The target is a chalcone isomerase family protein from Hirschia.

Target sequence: MFSSQIIFAISFLLLSPEAAAASEMTLQPVGKVKYSLGPFKLYTATLLAPNGVFSSDDTFDLELTYARNISAKKLANASIIEMARLNQKPESTFEPLRQPLVICFGDVNKGDQITGRKQDKNRAEFYRNGALNCEIDHPNFSENFFSIWLSPEGRYPKKTARLLGLN

Starting nanobody, numbered sequentially along the chain: QVQLQESGGGLVQAGGSLRLSCAASGRISSISRMGWYRQAPGKERELVATIYDNGITDYADSVRGRFTIARDNAKNTVYLQMNSLNPEDTAVYYCNAYLAPLGFPISDDYWGQGTQVTVSS

Modelled complex:
């Protein structure tokens, strides 16, 4: 019953060979990095990009597989703090993003996967365990948010280099 | 497992100055942000000032120009120089520290026990 029909609903979007060819730019792994606080594993991040090569102008996925239970409020708060730090702006600048981030992350349990998909500099989609959960569309959101992991000025520049496929 | 030890509170006349200190100790590799919050009787706790490990600061409008926050990263210590104090600055002042990275489930924020600042007219 479930085998037949849901899998091919997406073929509607790829009806022509040219449309299929244009959408065959599938995201491929660029780098994978484990983030820890001392001996405590927090999550593993995997960056996926077209042809396995990162460009800030392209769409990409940042896939976080959590090793611990973390509340949505803590995830949103940490994101706002790091965005403020990286952009050298007050935390109040990013406060409008708090509730959207709470919704888009949700509480995570050990083993959960949250994937952020950058659509453009302003928009990102959030997937929980493969299912689309929400979207954030806010000026410069994707640039600010993904910089937490992808900026060389971030907290872990060697991990960023590895995530970007540079090591 | 971070402990915050505040000092420097007390009684001071209006127009005077105080310097608060807060030292962090325990199992820490780095502290992303340290800061001061205050709570006056009958009011909600409010931000006073924050400072990040890269030196970026933020101040509440009510204290901007009068208070200065600074940190010594080597000592994991934050200071609040409070000048031109007025009676409306009377409150319990709380030190706050936030550790990175994202999502550490047992330490979102750490808080001190608070130090009383009383400004008499």
């Amino acid at each position: 019953m479930f085998s037949s029909q849901i899998i091919f609903a997406i073929s509607f979007l790829l009806l022509s060979p040219e449309a299929a060819a244009a959408s065959e730019m599938t995201l491929q792994p660029v780098g994978k990095v484990k983030y820890s606080l001392g001996p405590f594993k927090l999550y593993t991040a995997t960056l996926l990009a077209p042809n396995g090569v990162f460009s800030s102008d392209d769409t990409f996925d940042l896939e976080l597989t959590y090793a611990r239970n973390i509340s949505a409020k803590k995830l949103a708060n940490a994101s706002i703090i790091e965005m403020a730090r990286l952009n050298q702006k007050p935390e109040s600048t990013f406060e409008p993003l708090r509730q959207p981030l709470v919704i888009c992350f949700g509480d995570v349990n050990k083993g959960d996967q949250i994937t952020g998909r950058k659509q453009d500099k302003n928009r990102a989609e959030f997937y929980r365990n493969g299912a689309l959960n929400c979207e954030i569309d806010h000026p410069n959101f994707s640039e600010n948010f993904f910089s937490i992991w992808l900026s060389p000025e971030g907290r872990y520049p060697k991990k960023t280099a590895r995530l970007l496929g540079l090591n | 497992q971070v402990q915050l030890q505040e000092s420097g509170g007390g009684l001071v006349q209006a127009g005077g100055s105080l310097r608060l200190s807060c030292a962090a100790s325990g199992r820490i590799s780095s502290i992303s942000r340290m800061g001061w919050y205050r709570q006056a009787p009958g009011k909600e706790r409010e931000l006073v000032a924050t400072i990040y490990d890269n030196g970026i600061t933020d101040y509440a409008d009510s204290v901007r120009g009068r208070f200065t926050i600074a940190r010594d990263n080597a000592k994991n210590t934050v200071y609040l120089q409070m000048n031109s104090l007025n009676p409306e600055d009377t409150a319990v002042y709380y030190c706050n520290a936030y550790l990175a990275p994202l999502g550490f489930p047992i330490s979102d924020d750490y808080w001190g026990q608070g130090t009383q600042v009383t400004v008499s007219s």

All structures and outcomes here are computed predictions about the interface, not measurements.

## Mutant 1

The starting binder has no reliable pose, so its contacts are unknown. Is Asp53Ser/Leu102Ile/Phe104Tyr, spanning CDR2 and CDR3, expected to weaken binding?

Prediction: Yes. The mutant also lacks a reliable pose, leaving no contacts to explain the loss. The starting design remains the template.

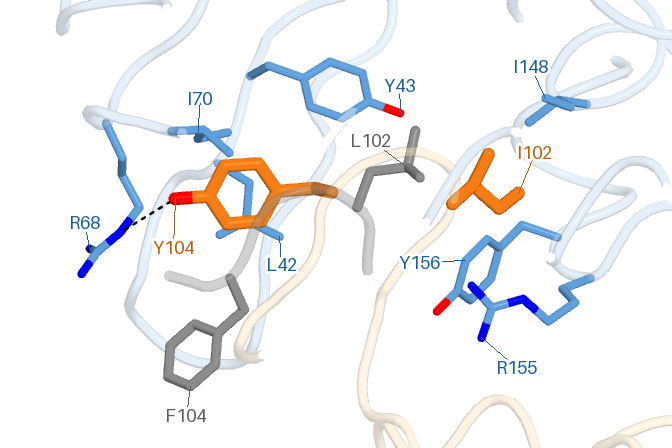
Phe104Tyr and Leu102Ile near target Tyr43 and Tyr156, with the old binder overlaid on the new pose (old side chains gray, new orange, target blue). Throughout, dashed lines are the polar contacts of just the one model drawn; the text goes by what most predictions agree on, which may be fewer bonds.

## Mutant 2

Does Pro101Phe/Pro105Ala, replacing two CDR3 prolines with no established contacts, strengthen predicted binding?

Prediction: Yes, it does. A credible pose appears, with Phe101 against target Leu37 and Ala105 against target Leu42 and Tyr43. A freer loop may reach this hydrophobic strand surface, though neither mutation can be credited alone. This becomes the template.

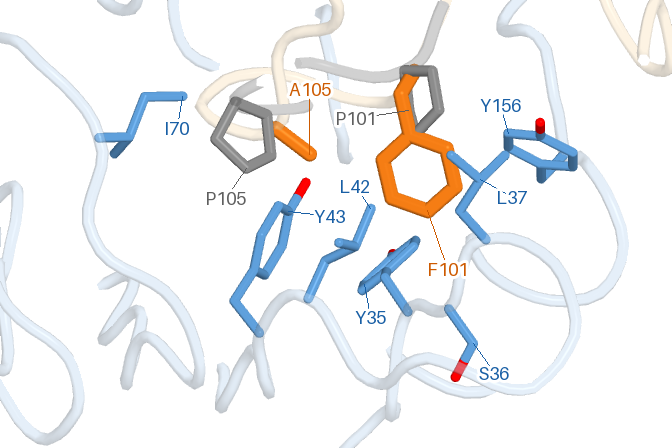
Pro101Phe and Pro105Ala beside target Leu37, Leu42 and Tyr43.

## Mutant 3

Arg33 in CDR1 rests against target Ile81 and Glu91, forming a salt bridge with the latter. Quick check on Arg33Asn: gain, loss or wash?

Prediction: A large loss. The model can no longer place the binder reliably. Short, neutral asparagine probably cannot replace arginine's reach and charge. Arg33 stays.

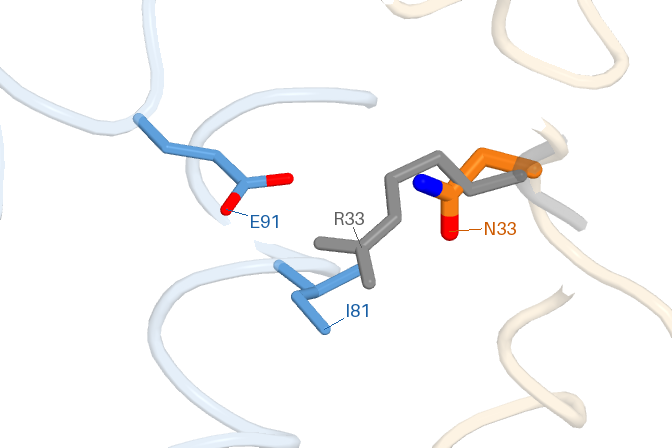
Arg33Asn overlaid on the template's pose, near target Ile81 and Glu91.

## Mutant 4

Phe101 in CDR3 leans on target Leu37. Is the Phe101Asp mutant likely to gain or lose binding?

Prediction: Seemingly a loss. The pose becomes uncertain, plausibly because a carboxylate is costly to bury against leucine. The template is unchanged.

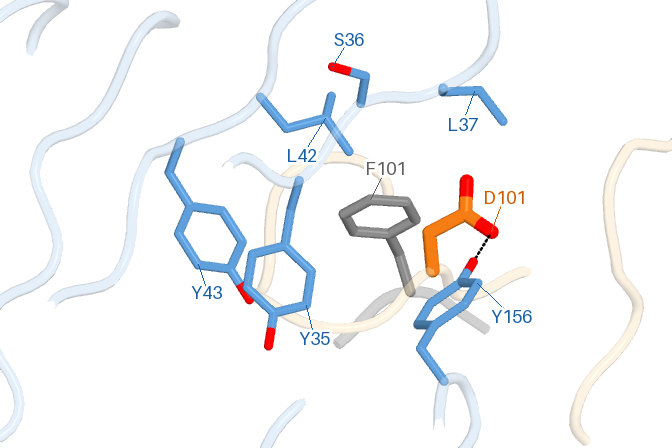
Phe101Asp near target Tyr35, Leu37 and Leu42.

## Mutant 5

Tyr52 in CDR2 lies against target Arg85 and hydrogen-bonds to target Glu91. Would Tyr52Val be a modelled gain or loss?

Prediction: A gain. Val52 still touches Arg85 but forfeits the hydrogen bond. Binder Ile56 now meets target Lys89, and binder Asp58 bonds to the backbone of target Glu91 and Ser92. In CDR1, Ser32 loses a hydrogen bond to target Arg155, and Arg33 its packing on Glu91. The smaller side chain may let CDR2 settle closer. Val52 joins the template.

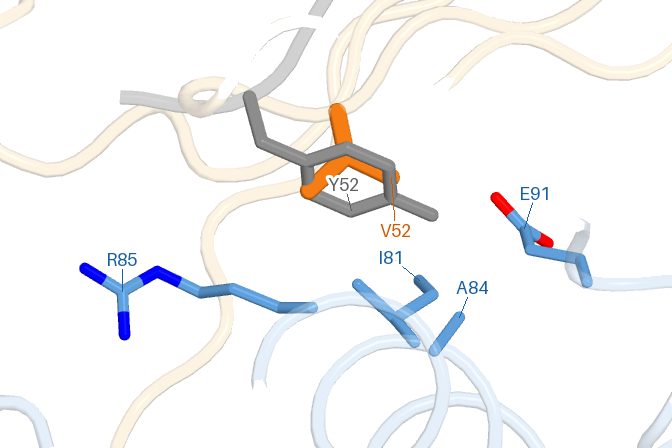
Tyr52Val among target Ile81, Arg85 and Glu91.

## Mutant 6

Asp53 in CDR2 forms salt bridges with target Arg85 and Arg155, while Ile106 in CDR3 grazes target Leu37, Ile70 and Lys74. What is Asp53Glu/Ile106Ser expected to do to binding?

Prediction: It impairs binding greatly. No dependable pose remains. Glutamate may overshoot the arginines, or serine may remove useful hydrophobic surface; the paired mutations leave this unresolved. Neither is kept.

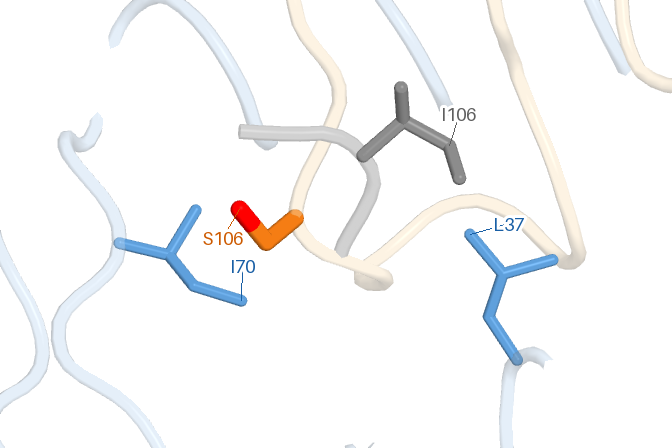
Ile106Ser near target Leu37 and Ile70.

## Mutant 7

Phe104 in CDR3 nestles among the target's Tyr43, Leu64, Tyr66, Leu75, Phe105 and Trp149. Does Phe104Arg weaken predicted binding?

Prediction: Yes, severely. The binder loses its defined pose, probably because this hydrophobic pocket accommodates a bulky, charged group poorly. The template stands.

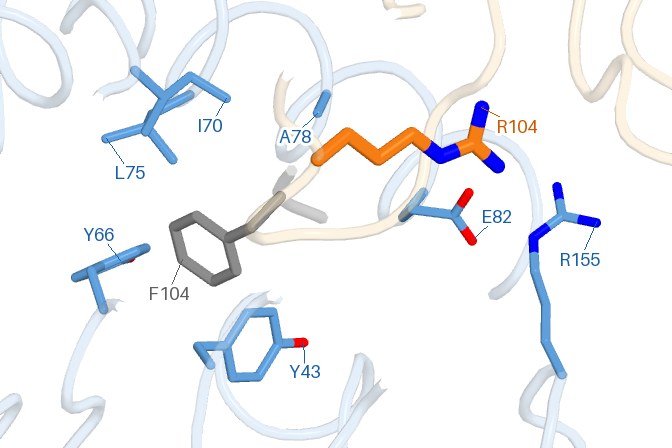
Phe104Arg overlaid on the template's pose, near target Tyr43, Tyr66 and Leu75.

## Mutant 8

Asn54 in CDR2 hydrogen-bonds to the backbone of target Arg85. Does Asn54Gln strengthen modelled binding?

Prediction: No, binding gets much weaker. The placement becomes unreliable. The amide is retained, so the extra methylene may carry it out of bonding position. Asn54 stays.

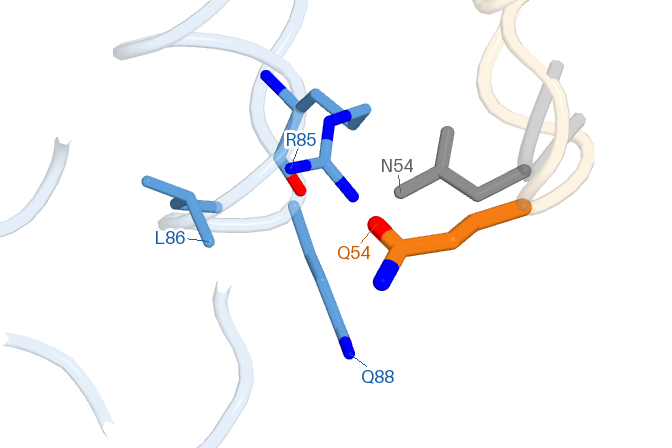
Asn54Gln near target Arg85, Leu86 and Gln88.

## Mutant 9

Asn54 still bonds to target Arg85's backbone, and Phe101 now only brushes target Leu42 and Tyr156. Is Asn54Lys/Phe101Tyr a gain, loss or wash?

Prediction: A loss. Tyr101 contacts target Leu37, but Lys54 trades the hydrogen bond for a positive charge near Arg85. Binder Tyr98 also loses its bond to target Lys74's backbone. Repulsion is a plausible cause, though not isolated. Both mutations are dropped.

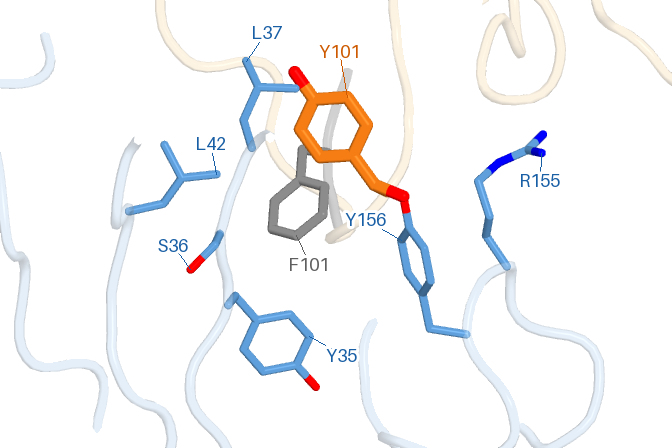
Phe101Tyr near target Leu37, Leu42 and Tyr156.

## Mutant 10

Leu102 in CDR3 touches target Tyr35 and Tyr156, and its backbone hydrogen-bonds to target Tyr43. Does Leu102Pro look like a predicted gain or loss?

Prediction: Seemingly a large gain. Pro102 keeps that bond and fits against target Ile148, Trp149 and Tyr156. Binder Gly103 adds a backbone bond to target Tyr66, and Arg33 regains its packing on target Glu91. Binder Phe104 leaves target Tyr43, Leu75 and Trp149 and picks up Leu42. Proline's ring may hold the loop in a well-fitting shape. This is the new template.

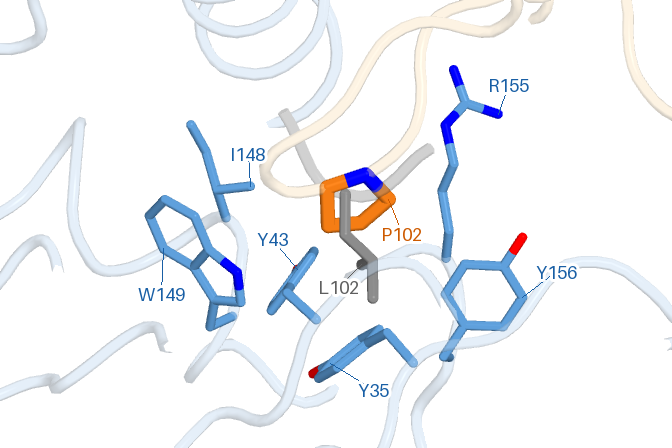
Leu102Pro among target Tyr43, Ile148, Trp149 and Tyr156.

## Mutant 11

Ser32 in CDR1 only skims target Ile81, Glu82 and Arg155. Would Ser32Asn be an expected gain or loss?

Prediction: A loss. Asn32 presses against Arg155, but the contacts do not explain the decline. Ser32 is retained.

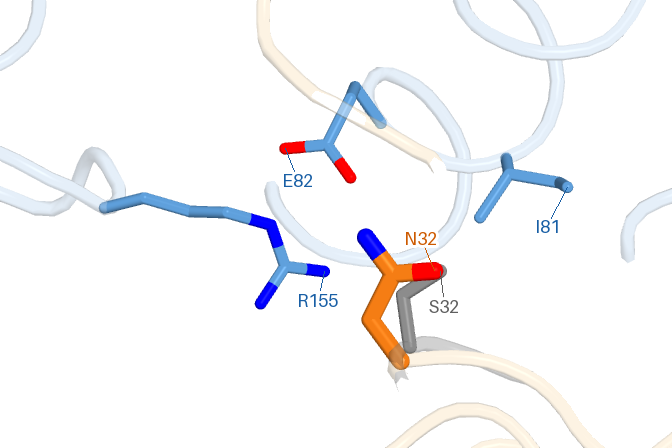
Ser32Asn near target Ile81, Glu82 and Arg155.

## Mutant 12

In CDR3, Tyr98 bonds to target Lys74's backbone and lies along the helix at Asn77, Ala78 and Ile81. Phe104 contacts target Leu42, Tyr66, Arg68 and Ile70. What does Tyr98Phe/Phe104Gly do to predicted binding?

Prediction: It enhances binding. Phe98 keeps the helix packing without the hydrogen bond. Gly104 makes only glancing contact with target Ile70, Leu75 and Ala78, while binder Ile106 reaches target Leu42. With Pro102 in place, a ring at 104 appears dispensable, and glycine may ease the turn. Both mutations enter the template, their contributions unseparated.

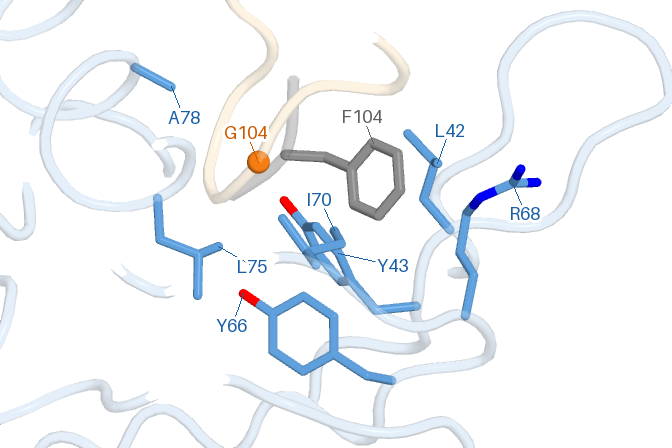
Phe104Gly near target Ile70, Leu75 and Ala78.

## Mutant 13

Pro102 sits against target Ile148 and Tyr156, its backbone bonded to target Tyr43. Is Pro102Tyr expected to weaken binding?

Prediction: Yes, greatly. Tyr102 keeps the backbone bond, touches target Tyr35, Leu42 and Tyr156, and hydrogen-bonds to Tyr156, but leaves Ile148. Binder Ala105 gains target Tyr43, while Ala100 loses target Ile81 and Glu82, and Phe101 loses target Tyr35. Proline's compact rigidity probably matters more than the added contacts. Pro102 stays.

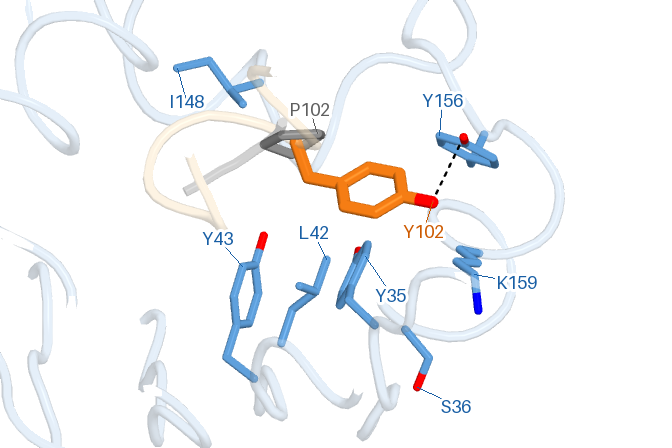
Pro102Tyr near target Tyr35, Ile148 and Tyr156.

## Mutant 14

In CDR3, Phe101 covers target Tyr35, Ser36, Leu42, Tyr43 and Tyr156. Ser107 grazes target Lys74, with which Asp108 forms a salt bridge. Does Phe101Met/Ser107Gln/Asp108Glu strengthen modelled binding?

Prediction: Yes, it does. Met101 covers the same patch, exchanging Tyr43 for Leu37. Gln107 bonds to target Ser71's backbone and engages Lys74 through packing and its own backbone. Glu108 scarcely reaches Lys74, and binder Asp109 takes over the salt bridge. Binder Pro102 gains target Glu82, while Ala100 loses target Ile81 and Glu82, and Ile106 loses target Leu42. Methionine's flexibility and the new hydrogen bonds may both help. All three mutations join the template.

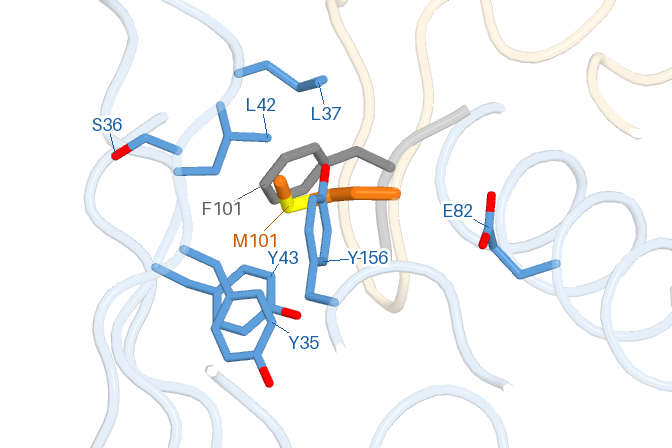
Phe101Met among target Tyr35, Leu37, Leu42 and Tyr156.

## Mutant 15

Asp53 pairs with target Arg85 and Arg155, and Ala105 in CDR3 rests on target Lys74. Is Asp53Ser/Ala105Pro a gain, loss or wash?

Prediction: A large loss. The pose is no longer dependable. Serine cannot form the salt bridges, and proline may distort the loop; either could be responsible. The template is unchanged.

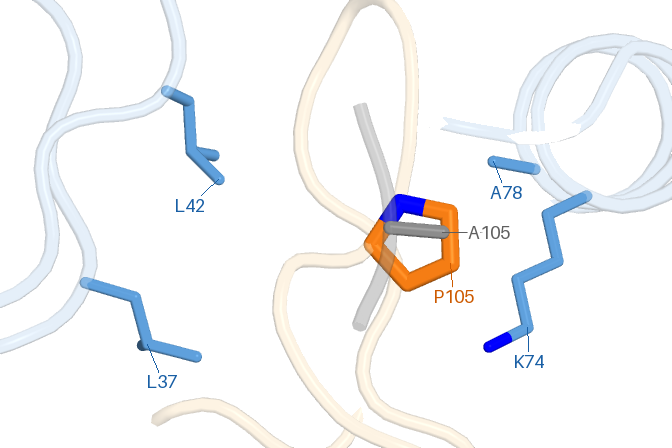
Ala105Pro near target Leu42, Lys74 and Ala78.

## Which design comes out ahead?

Mutant 14 is the best overall, with a confidently modelled interface and far better predicted binding than the start. It carries Tyr52Val/Tyr98Phe/Pro101Met/Leu102Pro/Phe104Gly/Pro105Ala/Ser107Gln/Asp108Glu.

Final sequence: QVQLQESGGGLVQAGGSLRLSCAASGRISSISRMGWYRQAPGKERELVATIVDNGITDYADSVRGRFTIARDNAKNTVYLQMNSLNPEDTAVYYCNAFLAMPGGAIQEDYWGQGTQVTVSS

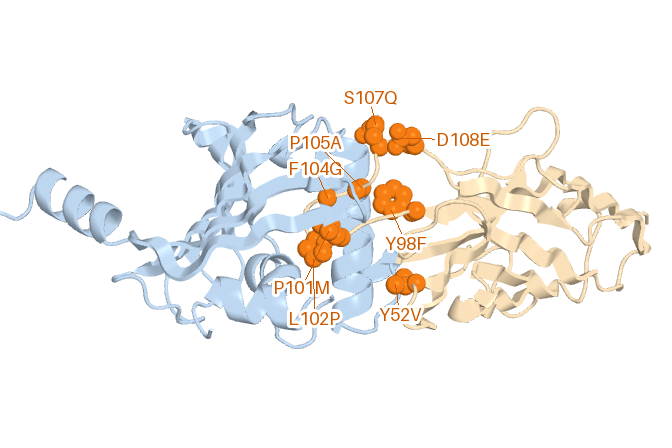
The final complex, with the target pale blue, the binder pale orange and side chains changed from the start as orange spheres.

## What does this target want from a binder?

The predictions favor a CDR3 with nonpolar side chains and a well-shaped backbone. Binder Met101 and Ile106 cover the hydrophobic surface around target Leu37, and Phe98 lies along the helix bearing target Ala78 and Ile81. Pro102, the clearest single improvement, fits against target Ile148, Trp149 and Tyr156, while the backbones of Pro102 and Gly103 bond to target Tyr43 and Tyr66. Small residues suit 104 and 105, and Gln107 and Asp109 engage target Lys74, though none of these four was tested alone.

In CDR1 and CDR2, the predictions favor complementary charges and compact side chains: Arg33 for target Glu91, Asp53 for target Arg85 and Arg155, Asn54 for Arg85's backbone, and valine at 52, with Thr50 and Asp58 bonding around target Glu91 and Ser92.

They disfavor aspartate at binder position 101, arginine at 104, tyrosine at 102, asparagine at 32 or 33, and longer side chains at 54. Replacing Asp53, putting serine at 106 or restoring Pro105 also looks risky, although that evidence comes only from combined mutations.